The target is a bacterial four helix bundle protein.

Target sequence: MLKNYKELKVWQKAYQLCIAIYKVTKHFPNEERYGLTSQIRRSAVSVPSNIAEGYGRKTTQEYMHSLYIAYGSHCELETQIMLSKDLGYIKAEDFNDLQGWIAEVERMLKALITSLQKKHLNP

Starting binder sequence: DLLNKEVLKKLDLVFIFDKETRDFVGQIYNESGDPQDVLEELEDFMDEFEDIGIDLSKLDVAFFDKEGNHEEISLVEFYREMKEVLQ

Predicted starting complex, target first:
């Protein structure tokens, strides 16, 4: 049995991605400190936070709701990273690494939601 | 059989869950891309489950490729098929 949300691979990967986002955005222009940098970091933190919150919920539907919120924040994060690359804030190598980790978390979120949808529909 | 060498090459994620309740009891991410690593981690889970008294016949697996295609099968049959393909 999984003992808590920290054992979820998707949470572990989202947490690691969040750390990577903080490292990359540390080098963004100071003029973005309260703009894009702040917005990206908020989106990045929201992903593992909502996964953890959903895991603590009593029902599958509440869990899925929190996972959908995490998924939305994840899409927002991906958009912001693509924008940051196009604005010249992220080196190509760093962008490629982030894209890979973003794709991992996206696949894991989708798979978990899909599996829970079967539980919700087949009680 | 659901598994063959082509399916295993594409294996991305494995969820292990109780057949009746659908509570998740384990998960495997094929980060290396080598299905032998997935088999070894599956064996570790199966040993852990037996050590704590979980009946393996009550467990199912959902396995996914990177495109989100997925199938479900009992844990025991998934293990048997993986062993056959990877021998």
């Amino acid at each position: 049995m999984l003992k808590n949300y920290k054992e979820l691979k998707v949470w572990q990967k989202a947490y690691q991605l969040c750390i990577a986002i903080y490292k990359v955005t540390k080098h963004f222009p100071n003029e973005e400190r309260y703009g894009l940098t702040s917005q990206i970091r908020r989106s990045a933190v929201s992903v593992p936070s909502n996964i953890a919150e959903g895991y603590g919920r009593k029902t599958t539907q509440e869990y899925m709701h929190s996972l959908y919120i995490a998924y939305g924040s994840h899409c927002e994060l991906e958009t912001q990273i693509m924008l940051s690359k196009d604005l010249g804030y992220i080196k190509a190598e760093d962008f490629n690494d982030l894209q890979g980790w973003i794709a991992e978390v996206e696949r894991m979120l989708k798979a978990l939601i899909t599996s829970l949808q079967k539980k919700h529909l087949n009680p | 059989d659901l598994l063959n060498k082509e399916v295993l090459k594409k294996l991305d994620l494995v969820f292990i869950f109780d057949k009746e309740t659908r509570d998740f009891v384990g998960q495997i991410y094929n980060e290396s891309g080598d299905p032998q690593d997935v088999l070894e981690e599956l064996e570790d889970f199966m040993d852990e489950f037996e050590d704590i008294g979980i009946d393996l016949s009550k467990l199912d697996v959902a396995f996914f490729d990177k495109e989100g295609n997925h199938e479900e099968i009992s844990l025991v049959e998934f293990y048997r098929e993986m062993k056959e393909v990877l021998q």

Every structure and effect described here comes from a computed prediction of the interface, not from measurement.

We begin with p.Gln27Glu, at a binder strand residue that rests against the target's Leu8 and Lys9 and hydrogen bonds to the backbone of Glu7 and Lys9. Is it true, as a colleague thinks, that this mutant binds more poorly? No, predicted binding is comparable. Glu27 keeps only the contacts with Lys9, while the binder gains others at the target's Met1 and Leu2, perhaps in compensation. The parent sequence, our best so far, is replaced only when a mutant improves on it, so it stays.

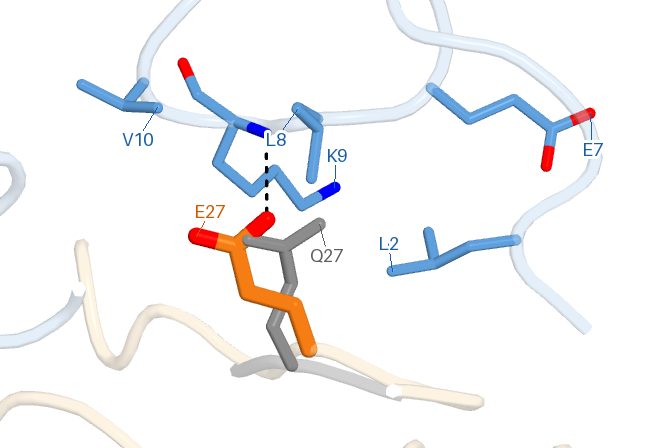
The p.Gln27Glu change beside target Glu7, Leu8 and Lys9, with the old side chain gray, the new one orange and target residues blue. Each close-up shows one of several predicted models, with close polar atoms joined by dashes; the discussion ignores those that don't recur across predictions.

Now take p.Phe17Leu, at a binder strand position with no stable target contact. This mutant and the parent sequence bind about equally: true or false? True, as modelled. Leu17 makes no lasting contact either, so there seems little to lose, and Phe17 stays.

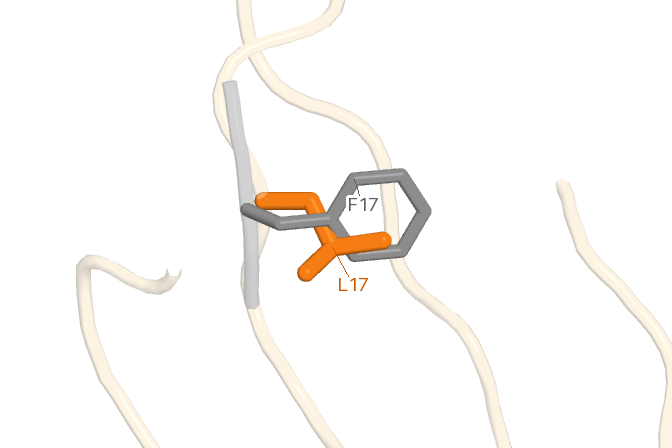
The p.Phe17Leu change, with no target residue near enough to draw.

The binder's Lys66, in a loop, lies against the target's Arg107. Does p.Lys66Asp weaken the interaction? Yes, the predicted interaction is far weaker, and the binder can no longer be placed reliably on the target. Aspartate beside arginine sounds attractive, but without a dependable structure the contacts cannot explain this result.

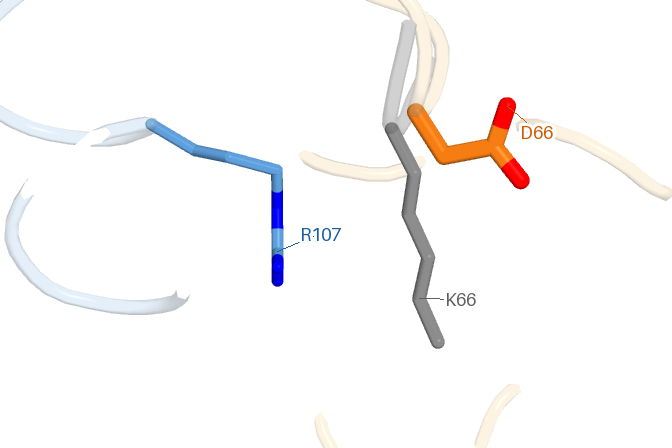
The p.Lys66Asp change beside target Arg107.

In another binder loop, Arg22 leans on the target's Lys118 and Lys119. Would you agree with a colleague that p.Arg22Gln binds more poorly than the parent sequence? It is in fact predicted to bind more strongly, and it becomes the parent sequence. Gln22 hydrogen bonds to the backbone of Lys119 and touches Pro123, while the binder's Phe17 now meets the target's Ser115 and Lys119. Removing a positive charge near the lysines plausibly helps, even though the binder's Asp23 loses its salt bridge to Lys119.

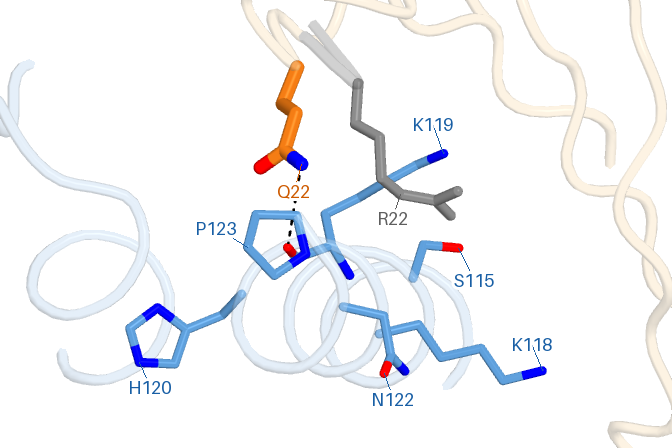
The p.Arg22Gln change among target Lys118, Lys119 and Pro123.

Consider p.Phe17Leu again, with the binder's ring now resting on the target's Ser115 and Lys119. Is it true or false that binding stays about equal? False; the mutant is predicted to bind far worse. Leu17 holds no steady contact, and the binder's Val25 loses a backbone hydrogen bond to the target's Leu2. Leucine probably lacks the ring's reach, which matters once this position joins the interface.

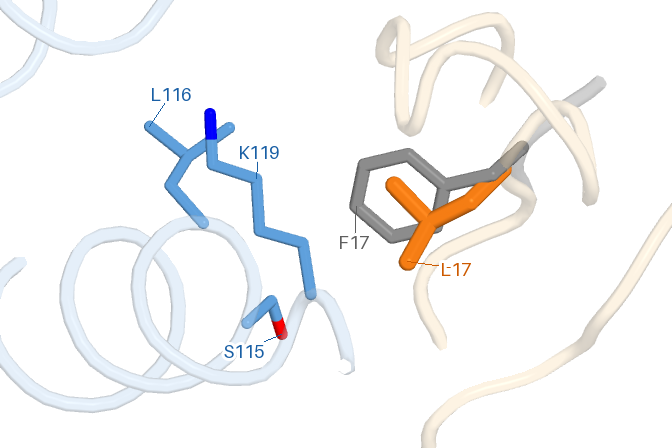
The p.Phe17Leu change facing target Ser115, Leu116 and Lys119.

The binder's loop residue Phe24 touches the target's Leu2, Leu8 and Leu112, while its helix residue Phe45 has no stable contact. Does combining p.Phe24Leu with p.Phe45Tyr weaken the interaction? No, the modelled interaction tightens, and both changes are carried forward. Leu24 sits against Leu2, and Tyr45 grazes the target's Met1 and Leu2. The fit around the start of the target chain may improve, but neither change can be credited alone.

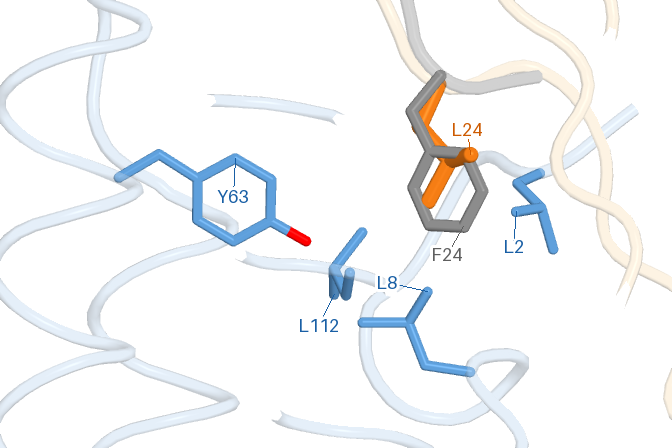
The p.Phe24Leu change near target Leu2, Leu8 and Leu112.

Return to p.Gln27Glu, where the binder's glutamine now touches the target's Leu2, Leu8 and Lys9 and hydrogen bonds to the Lys9 backbone. Should we believe a colleague who expects poorer binding? No, predicted binding is stronger, and this mutant becomes the parent sequence. Glu27 hydrogen bonds to the backbone of both Lys9 and Val10, and the binder's Tyr45 settles on the target's Met1. A carboxylate suits neighbouring backbone NH groups, and since this change was neutral before, the intervening changes probably position it to benefit.

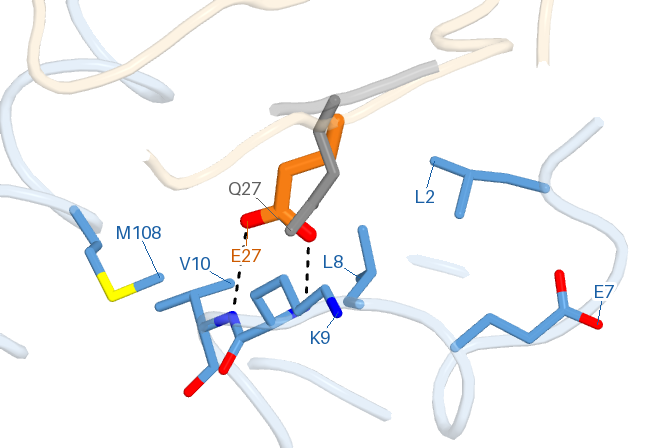
The p.Gln27Glu change alongside target Leu8, Lys9 and Val10.

With p.Leu24Lys, we replace the binder side chain that rests on the target's Leu2. Suppose I claim that binding is about equal: true or false? False; computed binding is far worse. The binder adopts a different pose, with Lys24 near the like charge of the target's Lys110. The original hydrophobic surroundings probably cannot accommodate a charge.

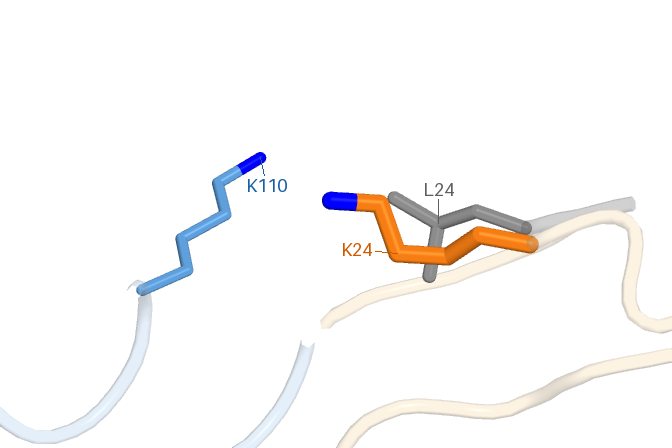
The p.Leu24Lys change near target Lys110, with the old binder laid onto the new pose.

The binder's Gln22 now hydrogen bonds to the target's Thr60 and Lys119 backbone, and lies against Lys119 and Pro123. Does p.Gln22Asp loosen the interaction? No, it is essentially unaffected in the prediction. Asp22 retains only the packing against Lys119, so either the hydrogen bonds matter little or a favorable charge offsets their loss.

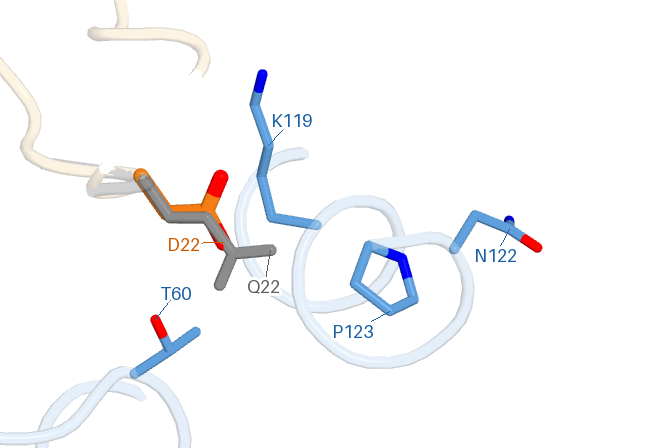
The p.Gln22Asp change near target Thr60, Lys119 and Pro123.

The binder's Asp12, on a strand, forms a salt bridge with the target's Arg107, and its loop residue Glu31 forms one with the target's Lys13, close to Glu104. Is a colleague justified in thinking that p.Asp12Trp with p.Glu31Arg binds more poorly? Yes, predicted binding is much poorer. Trp12 lies on Arg107 and Met108, while Arg31 finds no steady partner. Losing the salt bridges is the likely cost, though we cannot divide it between the changes.

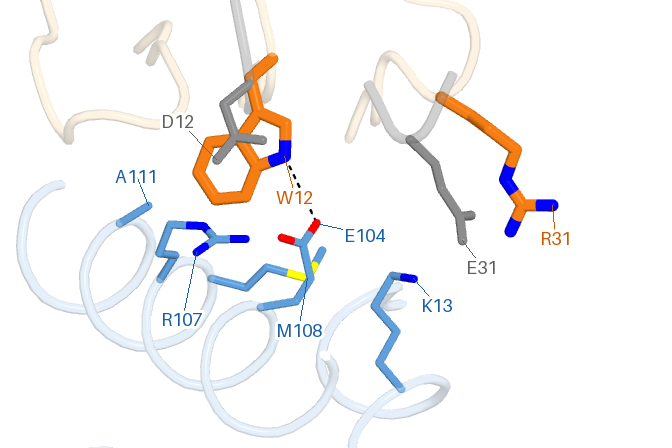
The p.Asp12Trp and p.Glu31Arg changes with target Lys13, Glu104, Arg107 and Met108.

Next, p.Leu13Phe alters a binder strand residue touching the target's Met108, and p.Met82Phe alters a helix residue without stable target contact. Together they leave binding about equal: true or false? False; the mutant is predicted to bind worse. Phe13 spreads across Arg107, Met108 and Ala111, the binder's Lys66 leaves Arg107, and Phe82 gains no contact. Extra bulk could disturb either the interface or the binder's own fold.

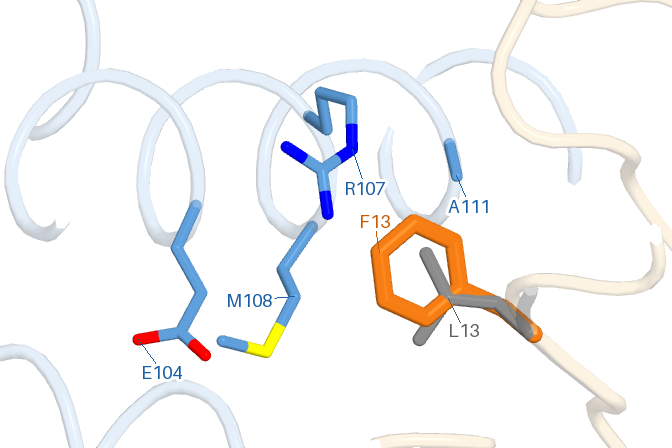
The p.Leu13Phe change against target Arg107, Met108 and Ala111.

Back at the binder's Gln22, with its contacts to the target's Thr60, Lys119 and Pro123, does p.Gln22His weaken the interaction? No, the computed interaction is much the same. His22 rests on Lys119 and Pro123 without the hydrogen bonds. Since glutamine, aspartate and histidine all serve, the earlier gain probably came from removing arginine.

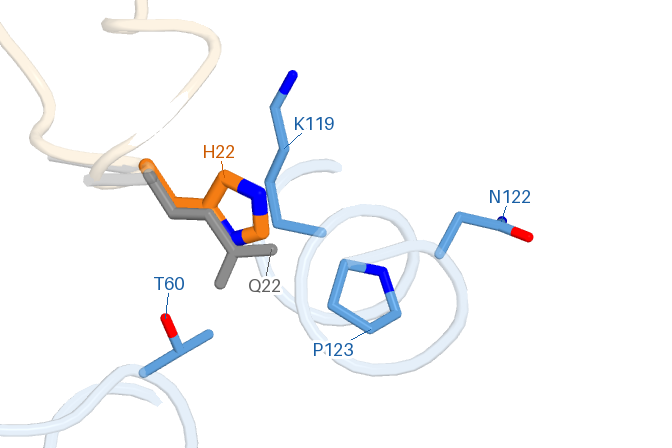
The p.Gln22His change beside target Thr60, Lys119 and Pro123.

The binder's strand residue Tyr29 lies among the target's Lys9, Lys13, Glu104 and Met108, and hydrogen bonds to Glu104. My colleague expects p.Tyr29Phe to bind more poorly; do you? Predicted binding is comparable. Phe29 loses the hydrogen bond but keeps all the packing, suggesting that the ring does most of the work.

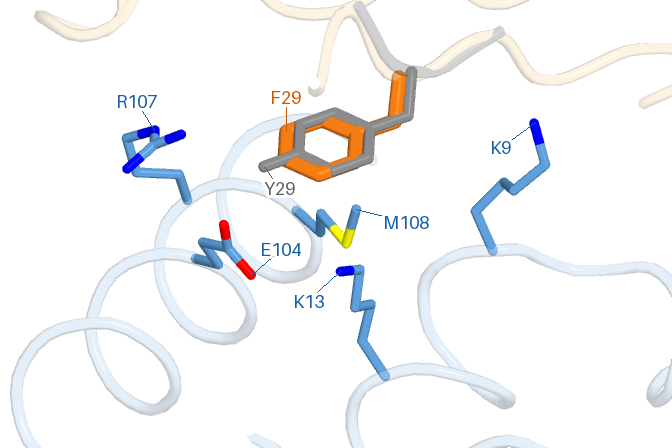
The p.Tyr29Phe change among target Lys9, Lys13, Glu104 and Met108.

Take p.Leu24Asn, at the binder's loop contact with the target's Leu2. Is it true that mutant and parent sequence bind about equally? No, modelled binding is worse. Asn24 only brushes Leu2 and Leu112, and the binder's Glu27 and Tyr45 lose their respective holds on the target's Val10 and Met1. As with lysine, a polar side chain seems ill suited to this greasy patch.

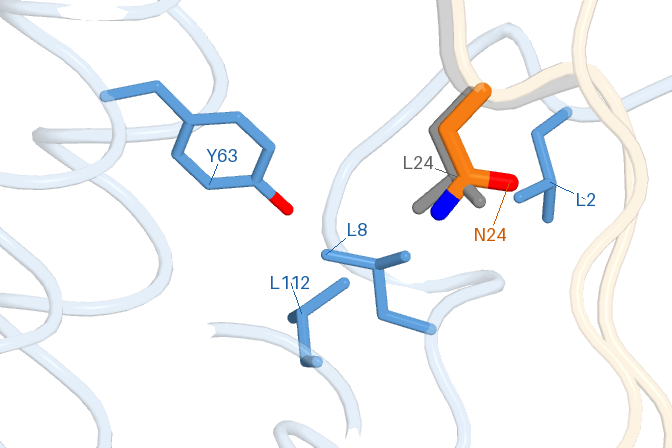
The p.Leu24Asn change near target Leu2, Leu8 and Leu112.

The binder's Glu27 lies along the target's Leu8 and Lys9 and hydrogen bonds to the backbone of Lys9 and Val10. Does p.Glu27Ser weaken the interaction? Yes, greatly, according to the prediction. Ser27 merely skims the target's Leu2 and Lys9. Serine can form hydrogen bonds, but it is probably too short to reach this backbone.

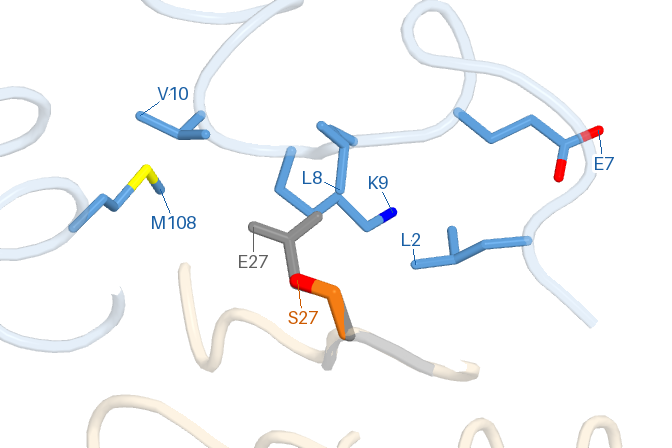
The p.Glu27Ser change with target Leu2, Lys9 and Val10.

On another strand, the binder's Phe64 covers the target's Ala111 and Thr114. Does p.Phe64Gln bind more poorly, as a colleague suspects? Yes, predicted binding is poorer. Gln64 touches only Ala111, and the binder's Gln22 lets go of the target's Lys119. Despite some new contacts elsewhere, a flexible amide seems a poor substitute for a broad ring on this helix surface.

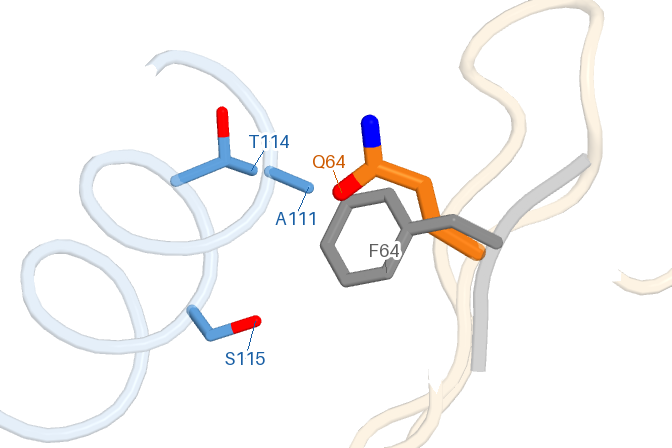
The p.Phe64Gln change facing target Ala111 and Thr114.

The binder's helix residue Ile52 touches the target's Met1. True or false: p.Ile52Leu binds about as well as the parent sequence? True, in the prediction. Leu52 touches Met1 too, as we might expect from a hydrophobic side chain of the same size.

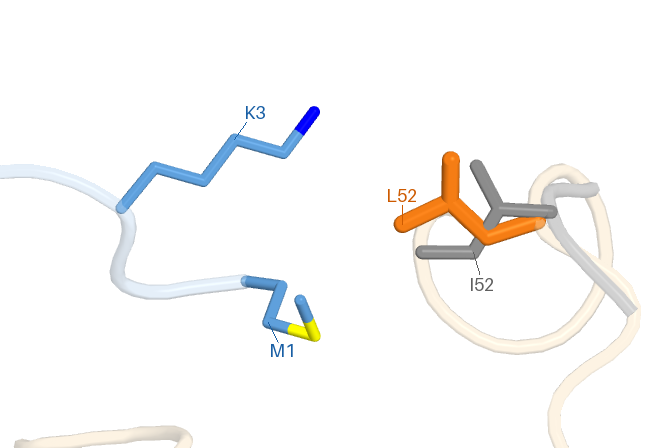
The p.Ile52Leu change near target Met1 and Lys3.

The binder's strand residue His70 meets the target's Thr114 and Lys118, hydrogen bonding to the latter. Does p.His70Thr weaken the interaction? No, the modelled interaction is essentially unchanged. Thr70 hardly reaches either residue, so these contacts appear dispensable.

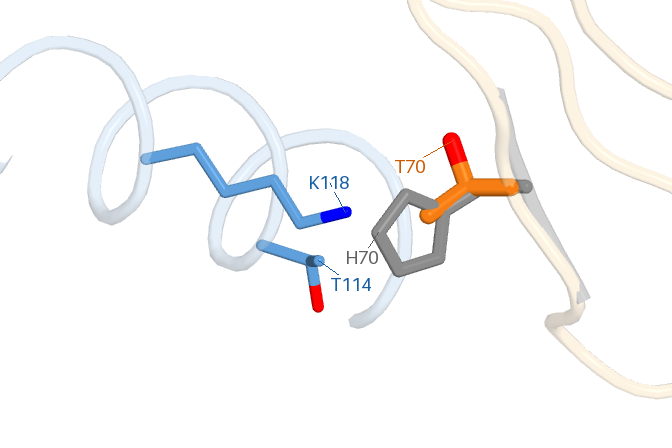
The p.His70Thr change beside target Thr114 and Lys118.

Now combine p.Glu27Ile, where the binder grips the target's backbone at Lys9 and Val10, with p.Ile52Thr, where it touches the target's Met1. Would you side with a colleague who expects poorer binding? You should, because predicted binding is far poorer. Ile27 lies on Leu8 and Lys9 but its side chain cannot hydrogen bond, and Thr52 has no stable contact. The serine mutant suggests that losing glutamate could suffice, though either change may contribute.

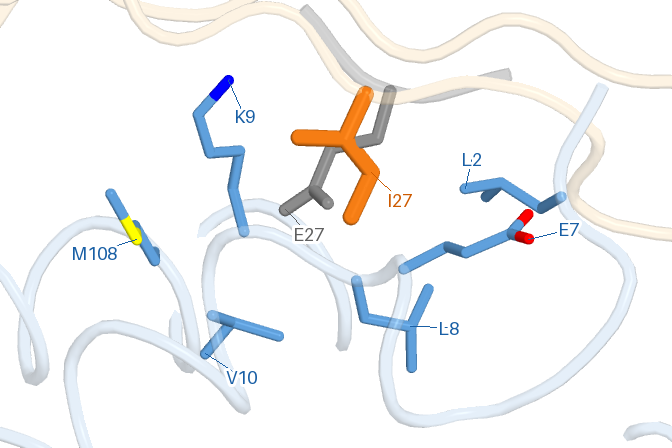
The p.Glu27Ile change alongside target Leu8, Lys9 and Val10.

The best design overall carries p.Arg22Gln, p.Phe24Leu, p.Gln27Glu and p.Phe45Tyr. It is predicted to bind far better than the starting binder, and its interface is modelled with confidence.

Final binder sequence: DLLNKEVLKKLDLVFIFDKETQDLVGEIYNESGDPQDVLEELEDYMDEFEDIGIDLSKLDVAFFDKEGNHEEISLVEFYREMKEVLQ

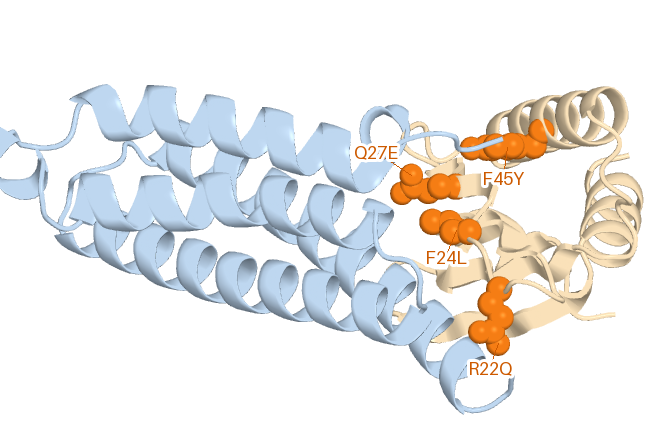
The whole final complex, with the target pale blue, the binder pale orange and side chains that differ from the start as orange spheres.

What, then, does this target want from a binder? Near the start of the target chain, the predictions favor glutamate at binder position 27, reaching the backbone of Lys9 and Val10, and hydrophobic leucine at 24 against Leu2, adopted together with tyrosine at 45. Along the target's last helix, they favor aromatic rings at binder positions 17 and 64. They also favor keeping the binder's Lys66 and, judged as a pair, its salt-bridging Asp12 and Glu31. The binder's Leu13 and Phe15 cover the target's Met108, Ala111 and Leu112, though neither is tested alone.

There is more freedom elsewhere in the binder: position 22 accepts glutamine, aspartate or histidine, 29 tyrosine or phenylalanine, 52 isoleucine or leucine, and 70 histidine or threonine. The predictions argue against arginine at 22, lysine or asparagine at 24, a short side chain like serine at 27, glutamine at 64, aspartate at 66, and leucine at 17 once the ring there has reached the target.